Scientist: The target is a HicB-like antitoxin domain protein from unclassified Bacteroidales: MEKVLVEISYTGNNYCAHAPVLQGCVSTGTTLDEMKENIAEAIAFHVEGSLKDNDPVPDVFKGEYELEFKLSVEALLNTYSDILTKTAYTGLPISM

The starting binder is a nanobody: QVQLQESGGGLVQAGGSLRVSCAASGRTLSDFITAWFRQAPGKEREFLAAMNSSEVTRYGDSVRGRFTISRDYAKNSVDLQLDGLRPEDTAVYYCAASESNFAIRDAELYDYWGQGTQVTVSS

Here is the predicted structure of the unmutated complex.
């Protein structure tokens, strides 16, 4: 199964997503889950259109693929802050 | 650039149907991602449907199965068929267009907007 990189950043108010393999791919969301769903939908929408029109797509999309999310430091810290304030602390390791 | 004008709004009884249309001038709508949004008084703008240049469609959860987006190439328009209307569908319906390949639900990615058409559903 091919992996498609999605880079996630945080602006202080919203999460923002970018897929480097697709020029101009941008999506936003107020939560990490919303943003992940939005970028997945946007990628599928674009790729489906490209394939329907016989336009070239990156090879990764010519078979089964899944998204691989890589969070910026700011997005990671914002996500961890939410987890720690909402659940009992369990000592989750942080690896950069 | 492109100018958008909605039409087809009006008063309809619950359970009824209505077709709203978005005509474009200046450029061909088939070169854009086109979408319909709506906004009821006191509520945030809600995504209804989008169609890309390849006619791939996406729908908002609240209207899936009831609303159908389509394109009329002869009229250079994008239409939204509204079926099974309910009083909570009462809103101003807006047409939007984007040059982004990835605009769907994110209203901020739409560069061109019509002025809206009022749809009122009586009980």
């Amino acid at each position: 199964m091919e992996k498609v990189l999605v880079e996630i950043s945080y602006t202080g108010n919203n999460y923002c997503a970018h897929a480097p393999v697709l020029q101009g791919c941008v999506s936003t969301g107020t939560t990490l889950d919303e943003m992940k769903e939005n970028i997945a939908e946007a990628i599928a929408f674009h790729v489906e259109g490209s394939l329907k029109d016989n336009d070239p797509v990156p090879d990764v999309f010519k078979g089964e693929y899944e998204l691989e999310f890589k969070l910026s430091v700011e997005a990671l810290l914002n996500t961890y802050s939410d987890i720690l304030t909402k659940t009992a602390y369990t000592g989750l390791p942080i690896s950069m | 650039q492109v100018q958008l004008q909605e039409s087809g709004g009006g008063l309809v009884q619950a359970g009824g149907s209505l077709r709203v249309s978005c005509a474009a001038s200046g450029r061909t709508l088939s070169d854009f991602i086109t979408a319909w949004f709506r906004q009821a008084p006191g509520k945030e703008r809600e995504f209804l449907a989008a169609m890309n240049s390849s006619e791939v469609t996406r729908y908002g959860d609240s209207v899936r199965g009831r609303f159908t987006i389509s394109r009329d190439y002869a009229k250079n328009s994008v239409d939204l068929q509204l079926d099974g209307l309910r009083p909570e569908d009462t809103a101003v319906y807006y047409c939007a267009a984007s040059e982004s390949n990835f605009a769907i639900r994110d209203a901020e990615l739409y560069d061109y907007w019509g002025q809206g058409t009022q749809v009122t559903v009586s009980s």

How does it sit?

Colleague: Every structure and binding effect here is computed, not measured. Numbering runs sequentially along each chain, not by an antibody scheme. The binder's CDR2 and Ile33 of CDR1 meet a target helix around Phe45. CDR3 touches that helix too, and reaches the neighbouring loop and strand from Leu22 to Thr28.

Scientist: The binder's Val56 rests on the target's Phe45 and Glu48, and its Arg105 forms a salt bridge with Glu41. Tighter or looser predicted binding after valine 56 to alanine and arginine 105 to histidine?

Colleague: Much looser, with no reliable pose. Alanine covers less surface and histidine is mostly uncharged, so either could be responsible.

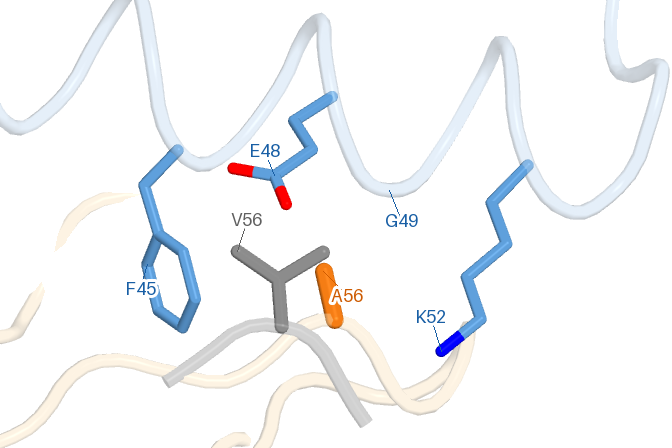
Valine 56 to alanine near Phe45 and Glu48, with the old side chain gray, the new orange and target residues blue. Throughout, dashed lines are the polar contacts of just the one model drawn; only those that persist from model to model count as bonds in the text.

Scientist: Ser53 in CDR2 has no lasting contact, while Ile104 in CDR3 touches the target's Glu41, Ala42 and Phe45. Is binding lost with serine 53 to tryptophan and isoleucine 104 to threonine?

Colleague: No, a gain is predicted, making this the current lead. Trp53 lies against the target's His46 and Gly49 and hydrogen-bonds to its Asp53. Thr104 keeps Glu41 and Phe45. The added ring surface plausibly helps, though neither mutation is isolated.

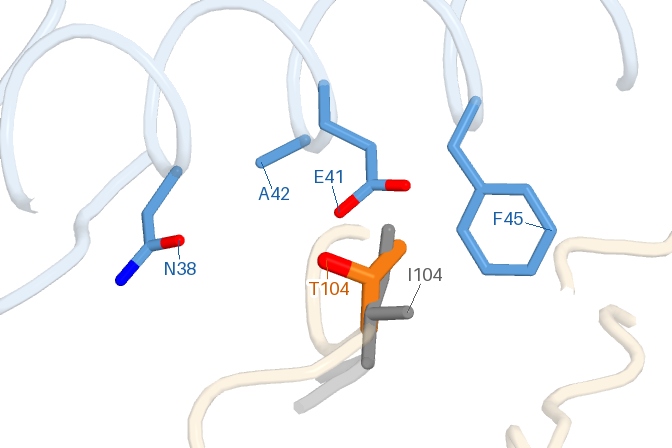
Isoleucine 104 to threonine beside the target's Glu41, Ala42 and Phe45.

Scientist: In CDR3, Phe102 nestles among the target's Leu22, Gly24, Cys25, Ala42 and His46, and Asp106 hydrogen-bonds to Thr28. Tell me what phenylalanine 102 to tyrosine with aspartate 106 to isoleucine does to affinity.

Colleague: Leaves it about unchanged in the prediction, so the current lead stays. Tyr102 adds a hydrogen bond to His46, while Ile106 gives up Thr28 for Asn38. Gain and loss may cancel.

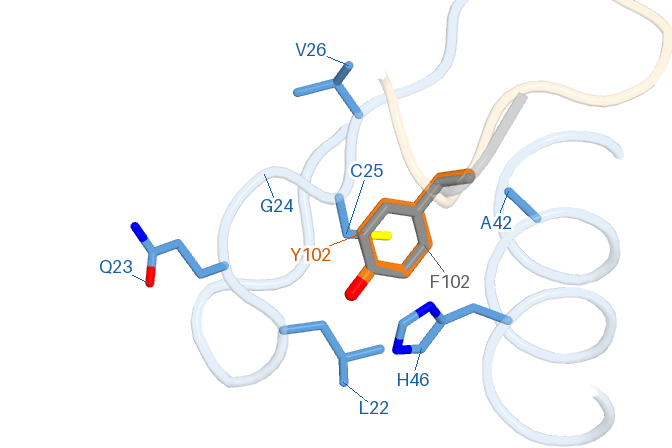
Phenylalanine 102 to tyrosine among the target's Leu22, Cys25 and His46.

Scientist: The binder's Asn101 bonds through its backbone to the target's His46. True or false: asparagine 101 to glycine, with phenylalanine 102 to tyrosine in that same niche, would boost affinity.

Colleague: True, predicted affinity goes up, and both mutations carry forward. Gly101 keeps the backbone bond, and Tyr102 again adds its own to His46. Glycine's flexibility may help the ring settle.

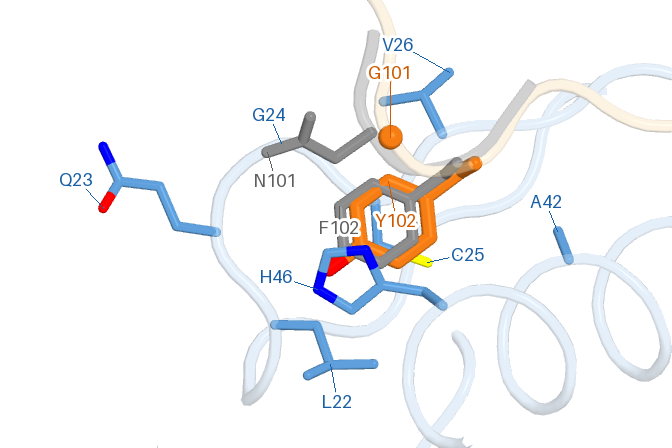
Asparagine 101 to glycine and phenylalanine 102 to tyrosine near the target's Gly24 and His46.

Scientist: The binder's Ser54 hydrogen-bonds to the target's Gly49, Lys52 and Asp53, and its Asp106 to Ser27 and Thr28. What is the expected affinity change for serine 54 to alanine plus aspartate 106 to valine?

Colleague: An increase, so this becomes the current lead. Ala54 retains packing and the backbone bond to Lys52, Val106 meets Asn38, and the binder's Leu109 now reaches Ser27. Perhaps the lost hydrogen bonds barely repaid the cost of shedding water.

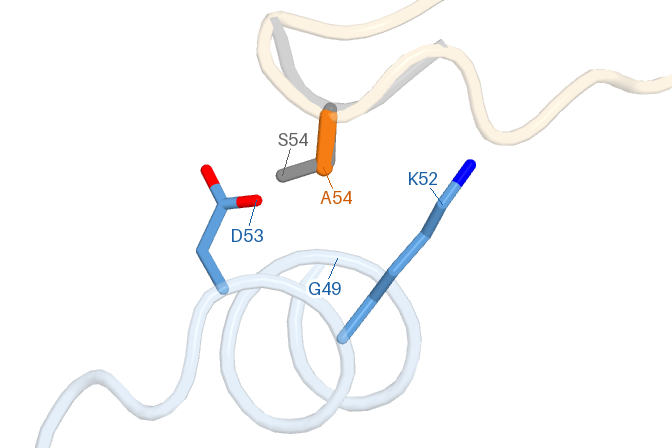
Serine 54 to alanine by the target's Gly49, Lys52 and Asp53.

Scientist: Tyr102 fills its niche, and Arg105 touches the target's Asn38 and Glu41. Would tyrosine 102 to glutamine with arginine 105 to alanine be a step backward?

Colleague: Yes, modelled binding worsens sharply. Gln102 touches only Cys25, Val26 and Ala42, and Ala105 holds nothing steadily. Losing both ring and salt bridge probably explains it.

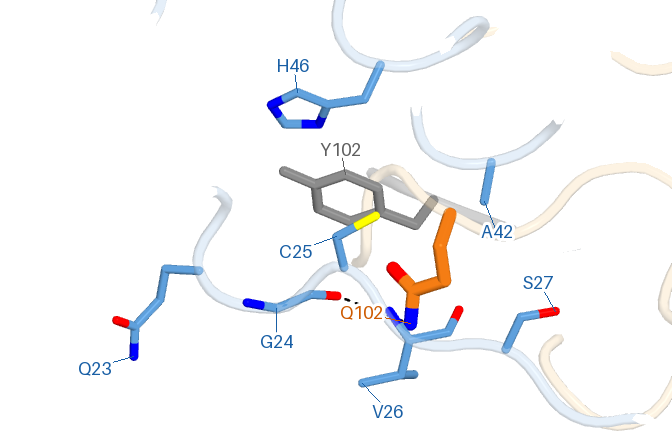
Tyrosine 102 to glutamine near the target's Cys25, Val26 and Ala42.

Scientist: Arg58 in CDR2 lies on the target's Phe45 and pairs with Glu48, as Arg105 does with Glu41. Tighter or looser after arginine 58 to proline and arginine 105 to alanine?

Colleague: Far looser by prediction, without a dependable pose. Both partners for those glutamates are gone, and proline may also distort the backbone.

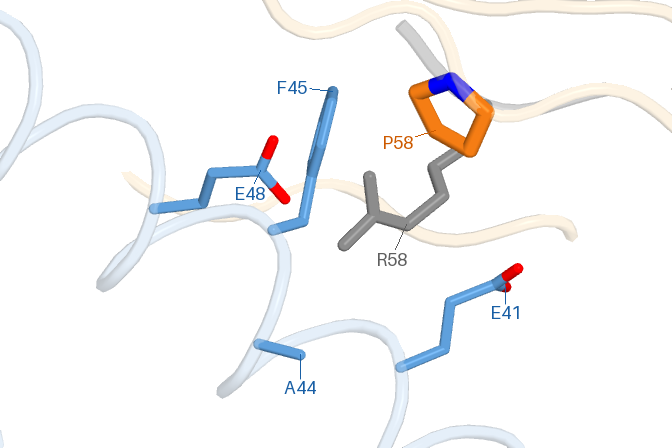
Arginine 58 to proline, overlaid on the earlier pose, near the target's Phe45 and Glu48.

Scientist: Val56 covers the target's Phe45 and Glu48, and Tyr102 bonds to His46. Is binding lost with valine 56 to phenylalanine and tyrosine 102 to serine?

Colleague: Yes, computed binding declines steeply, and no convincing pose emerges. Serine likely leaves the niche empty, while phenylalanine may crowd the helix.

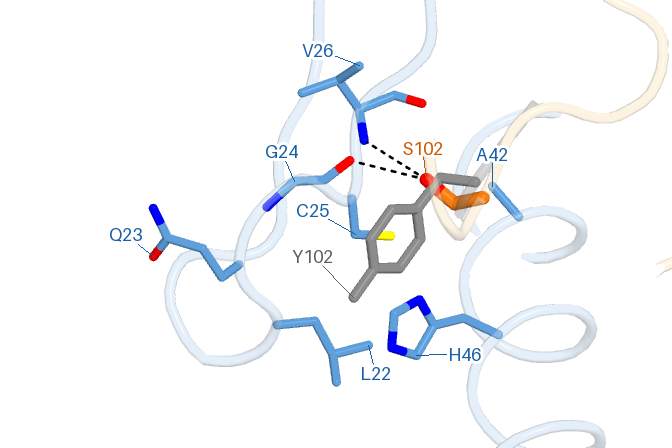
Tyrosine 102 to serine near the target's Leu22, Cys25 and His46.

Scientist: Thr57 in CDR2 only grazes the target's Phe45, whereas Tyr102 is well surrounded. Tell me what threonine 57 to tryptophan with tyrosine 102 to glycine does.

Colleague: Lowers predicted affinity greatly. Trp57 still only grazes Phe45, and Gly102 merely brushes the niche. New backbone bonds to the target's Gly24 and Lys52 apparently cannot replace the ring.

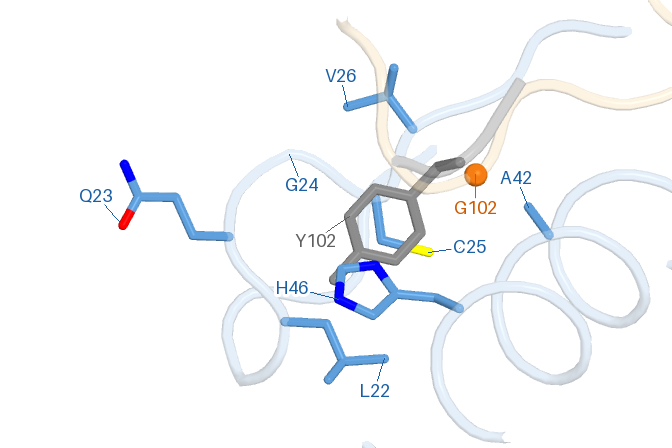
Tyrosine 102 to glycine near the target's Gly24, Cys25 and Ala42.

Scientist: Asn52 in CDR2 touches the target's Phe45 and bonds to its backbone, and Trp53 covers His46 and Gly49. True or false: asparagine 52 to phenylalanine with tryptophan 53 to serine would boost affinity.

Colleague: False; expected affinity falls a long way, and the pose is uncertain. Phenylalanine's side chain cannot make that bond, and serine offers little surface.

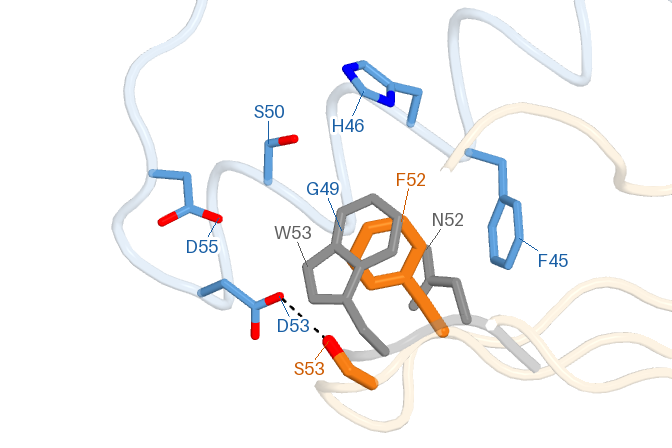
Asparagine 52 to phenylalanine and tryptophan 53 to serine near the target's Phe45, His46 and Gly49.

Scientist: Val56 sits on the target's Phe45 and Glu48, and Gly101's backbone bonds to His46. What is the expected change for valine 56 to tyrosine plus glycine 101 to glutamate?

Colleague: A large decrease. Yet Tyr56 additionally reaches Gly49 and Lys52, and Glu101 bonds to His46, though Leu109 leaves Ser27. The contacts don't really explain this result.

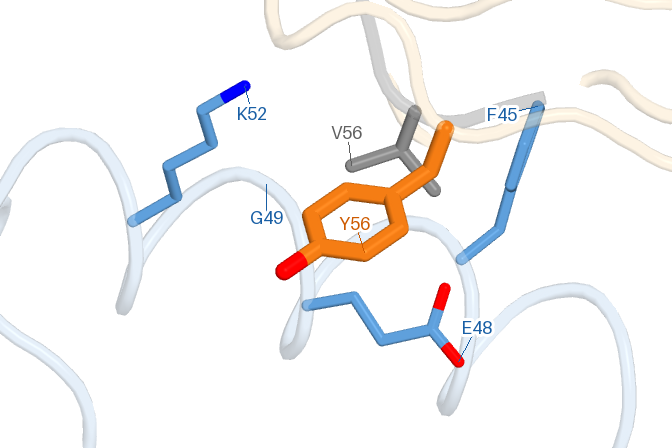
Valine 56 to tyrosine by the target's Phe45, Glu48 and Lys52.

Scientist: Ile33 leans on the target's Phe45, and Gly101 holds His46. Would isoleucine 33 to arginine with glycine 101 to alanine be a step backward?

Colleague: Yes, a big one in the prediction. Both new residues scarcely touch those partners, and Leu109 loses Ser27. A charged side chain may suit that hydrophobic spot poorly, and alanine may shift the loop.

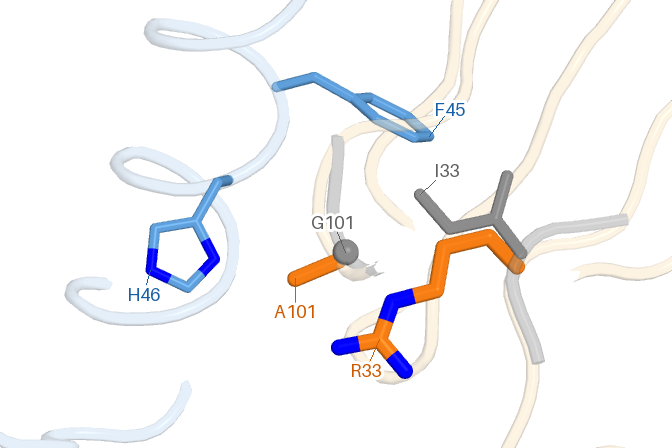
Isoleucine 33 to arginine and glycine 101 to alanine near the target's Phe45 and His46.

Scientist: The binder's Asn52 bonds to the target's Phe45, and Tyr102 to His46. Tighter or looser after asparagine 52 to lysine and tyrosine 102 to methionine?

Colleague: Much looser, as modelled. Lysine touches Phe45 and Gly49 without the bond, and methionine keeps only Gly24 and Cys25. The binder's Trp53 loses its contacts too, suggesting CDR2 is displaced.

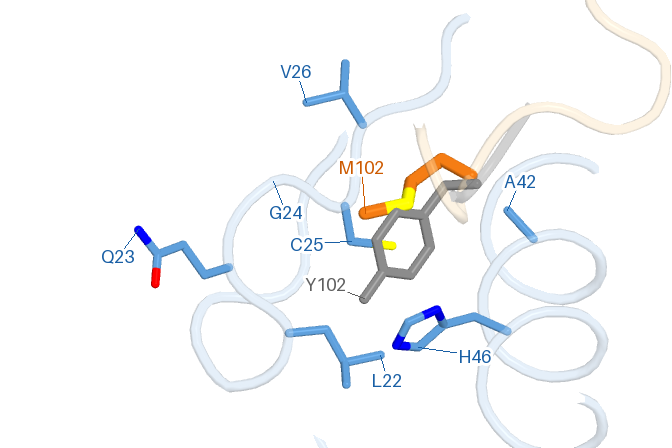
Tyrosine 102 to methionine near the target's Gly24 and Cys25.

Scientist: Asn52 holds the target's Phe45, and Val106 touches Asn38. Is binding lost with asparagine 52 to phenylalanine and valine 106 to proline?

Colleague: Yes, predicted binding drops heavily, with no trustworthy pose. The ring may not fit, or proline may bend CDR3 unfavourably.

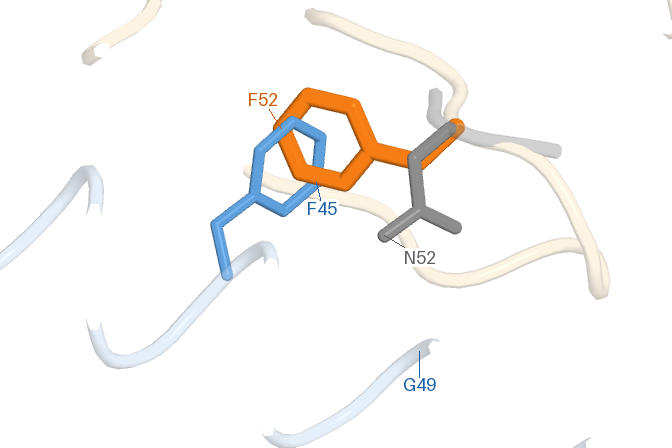
Asparagine 52 to phenylalanine, overlaid on the earlier pose, near the target's Phe45 and Gly49.

Scientist: Trp53 and Tyr102 both contact the target's His46. Tell me what tryptophan 53 to serine with tyrosine 102 to isoleucine does.

Colleague: Lowers computed affinity substantially. Ser53 makes no stable contact, and Ile102 just skims Gly24, Val26 and Ala42. Branched isoleucine seems a poor substitute for a flat ring.

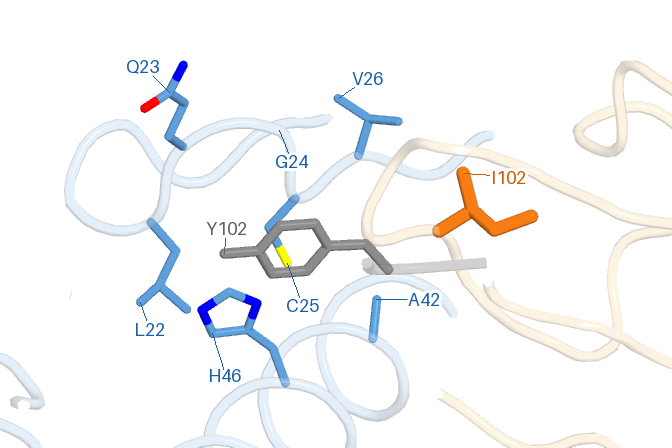
Tyrosine 102 to isoleucine near the target's Gly24, Val26 and Ala42.

Scientist: Ile33 and Asn52 both meet the target's Phe45. True or false: isoleucine 33 to tryptophan with asparagine 52 to tyrosine would boost affinity.

Colleague: False; predicted affinity plunges, and the placement is unreliable. Two bulky rings probably overcrowd Phe45.

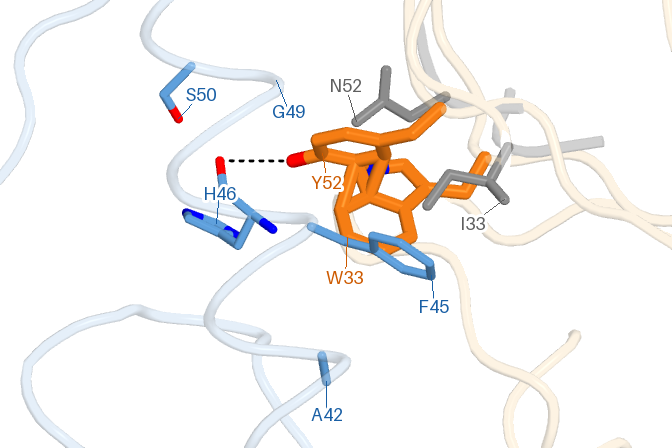
Isoleucine 33 to tryptophan and asparagine 52 to tyrosine around the target's Phe45.

Scientist: Tyr102 occupies its niche, and Leu109 in CDR3 touches the target's Ser27. What is the expected change for tyrosine 102 to arginine plus leucine 109 to isoleucine?

Colleague: A large decrease. Ile109 keeps Ser27, but Arg102 touches only Val26, making the vacated niche the likelier cause.

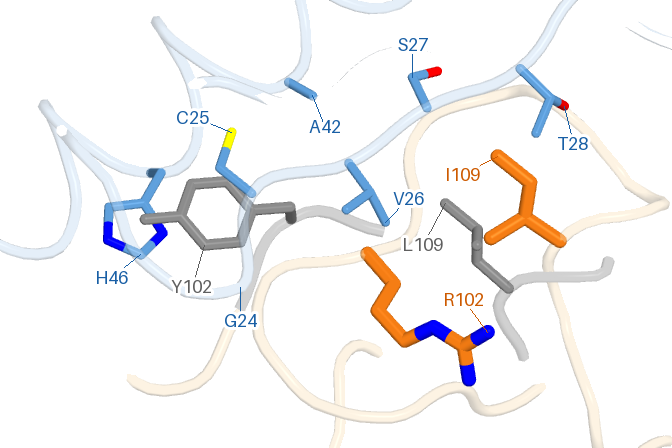
Tyrosine 102 to arginine and leucine 109 to isoleucine near the target's Val26, Ser27 and His46.

Scientist: Which design comes out best overall?

Colleague: The one from the fifth trial, predicted to bind far better than the start. It carries Trp53, Ala54, Gly101, Tyr102, Thr104 and Val106: QVQLQESGGGLVQAGGSLRVSCAASGRTLSDFITAWFRQAPGKEREFLAAMNWAEVTRYGDSVRGRFTISRDYAKNSVDLQLDGLRPEDTAVYYCAASESGYATRVAELYDYWGQGTQVTVSS

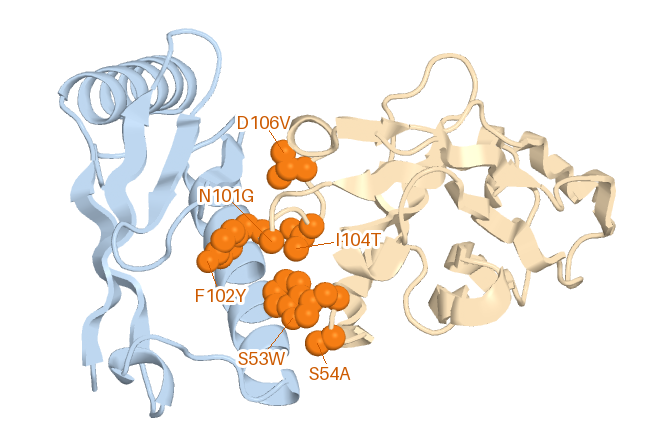
The final complex, with the target pale blue, the binder pale orange and changed side chains as orange spheres.

Scientist: So what does this target want?

Colleague: The predictions favour an aromatic ring at binder position 102, between the target's Leu22–Cys25 loop and helix, with tyrosine also bonding to His46. They favour tryptophan at 53 over His46 and Gly49, and arginines at 58 and 105 facing Glu48 and Glu41. Around Phe45, they favour the binder's compact Ile33, Val56 and Thr104, plus Asn52 for its hydrogen bond. Small residues suit 54 and 101, and valine is accommodated at 106.

They disfavour non-aromatic residues at 102, bulk crowding Phe45, lost salt bridges and the prolines tried. Since every trial pairs two mutations, each single-position preference remains an inference.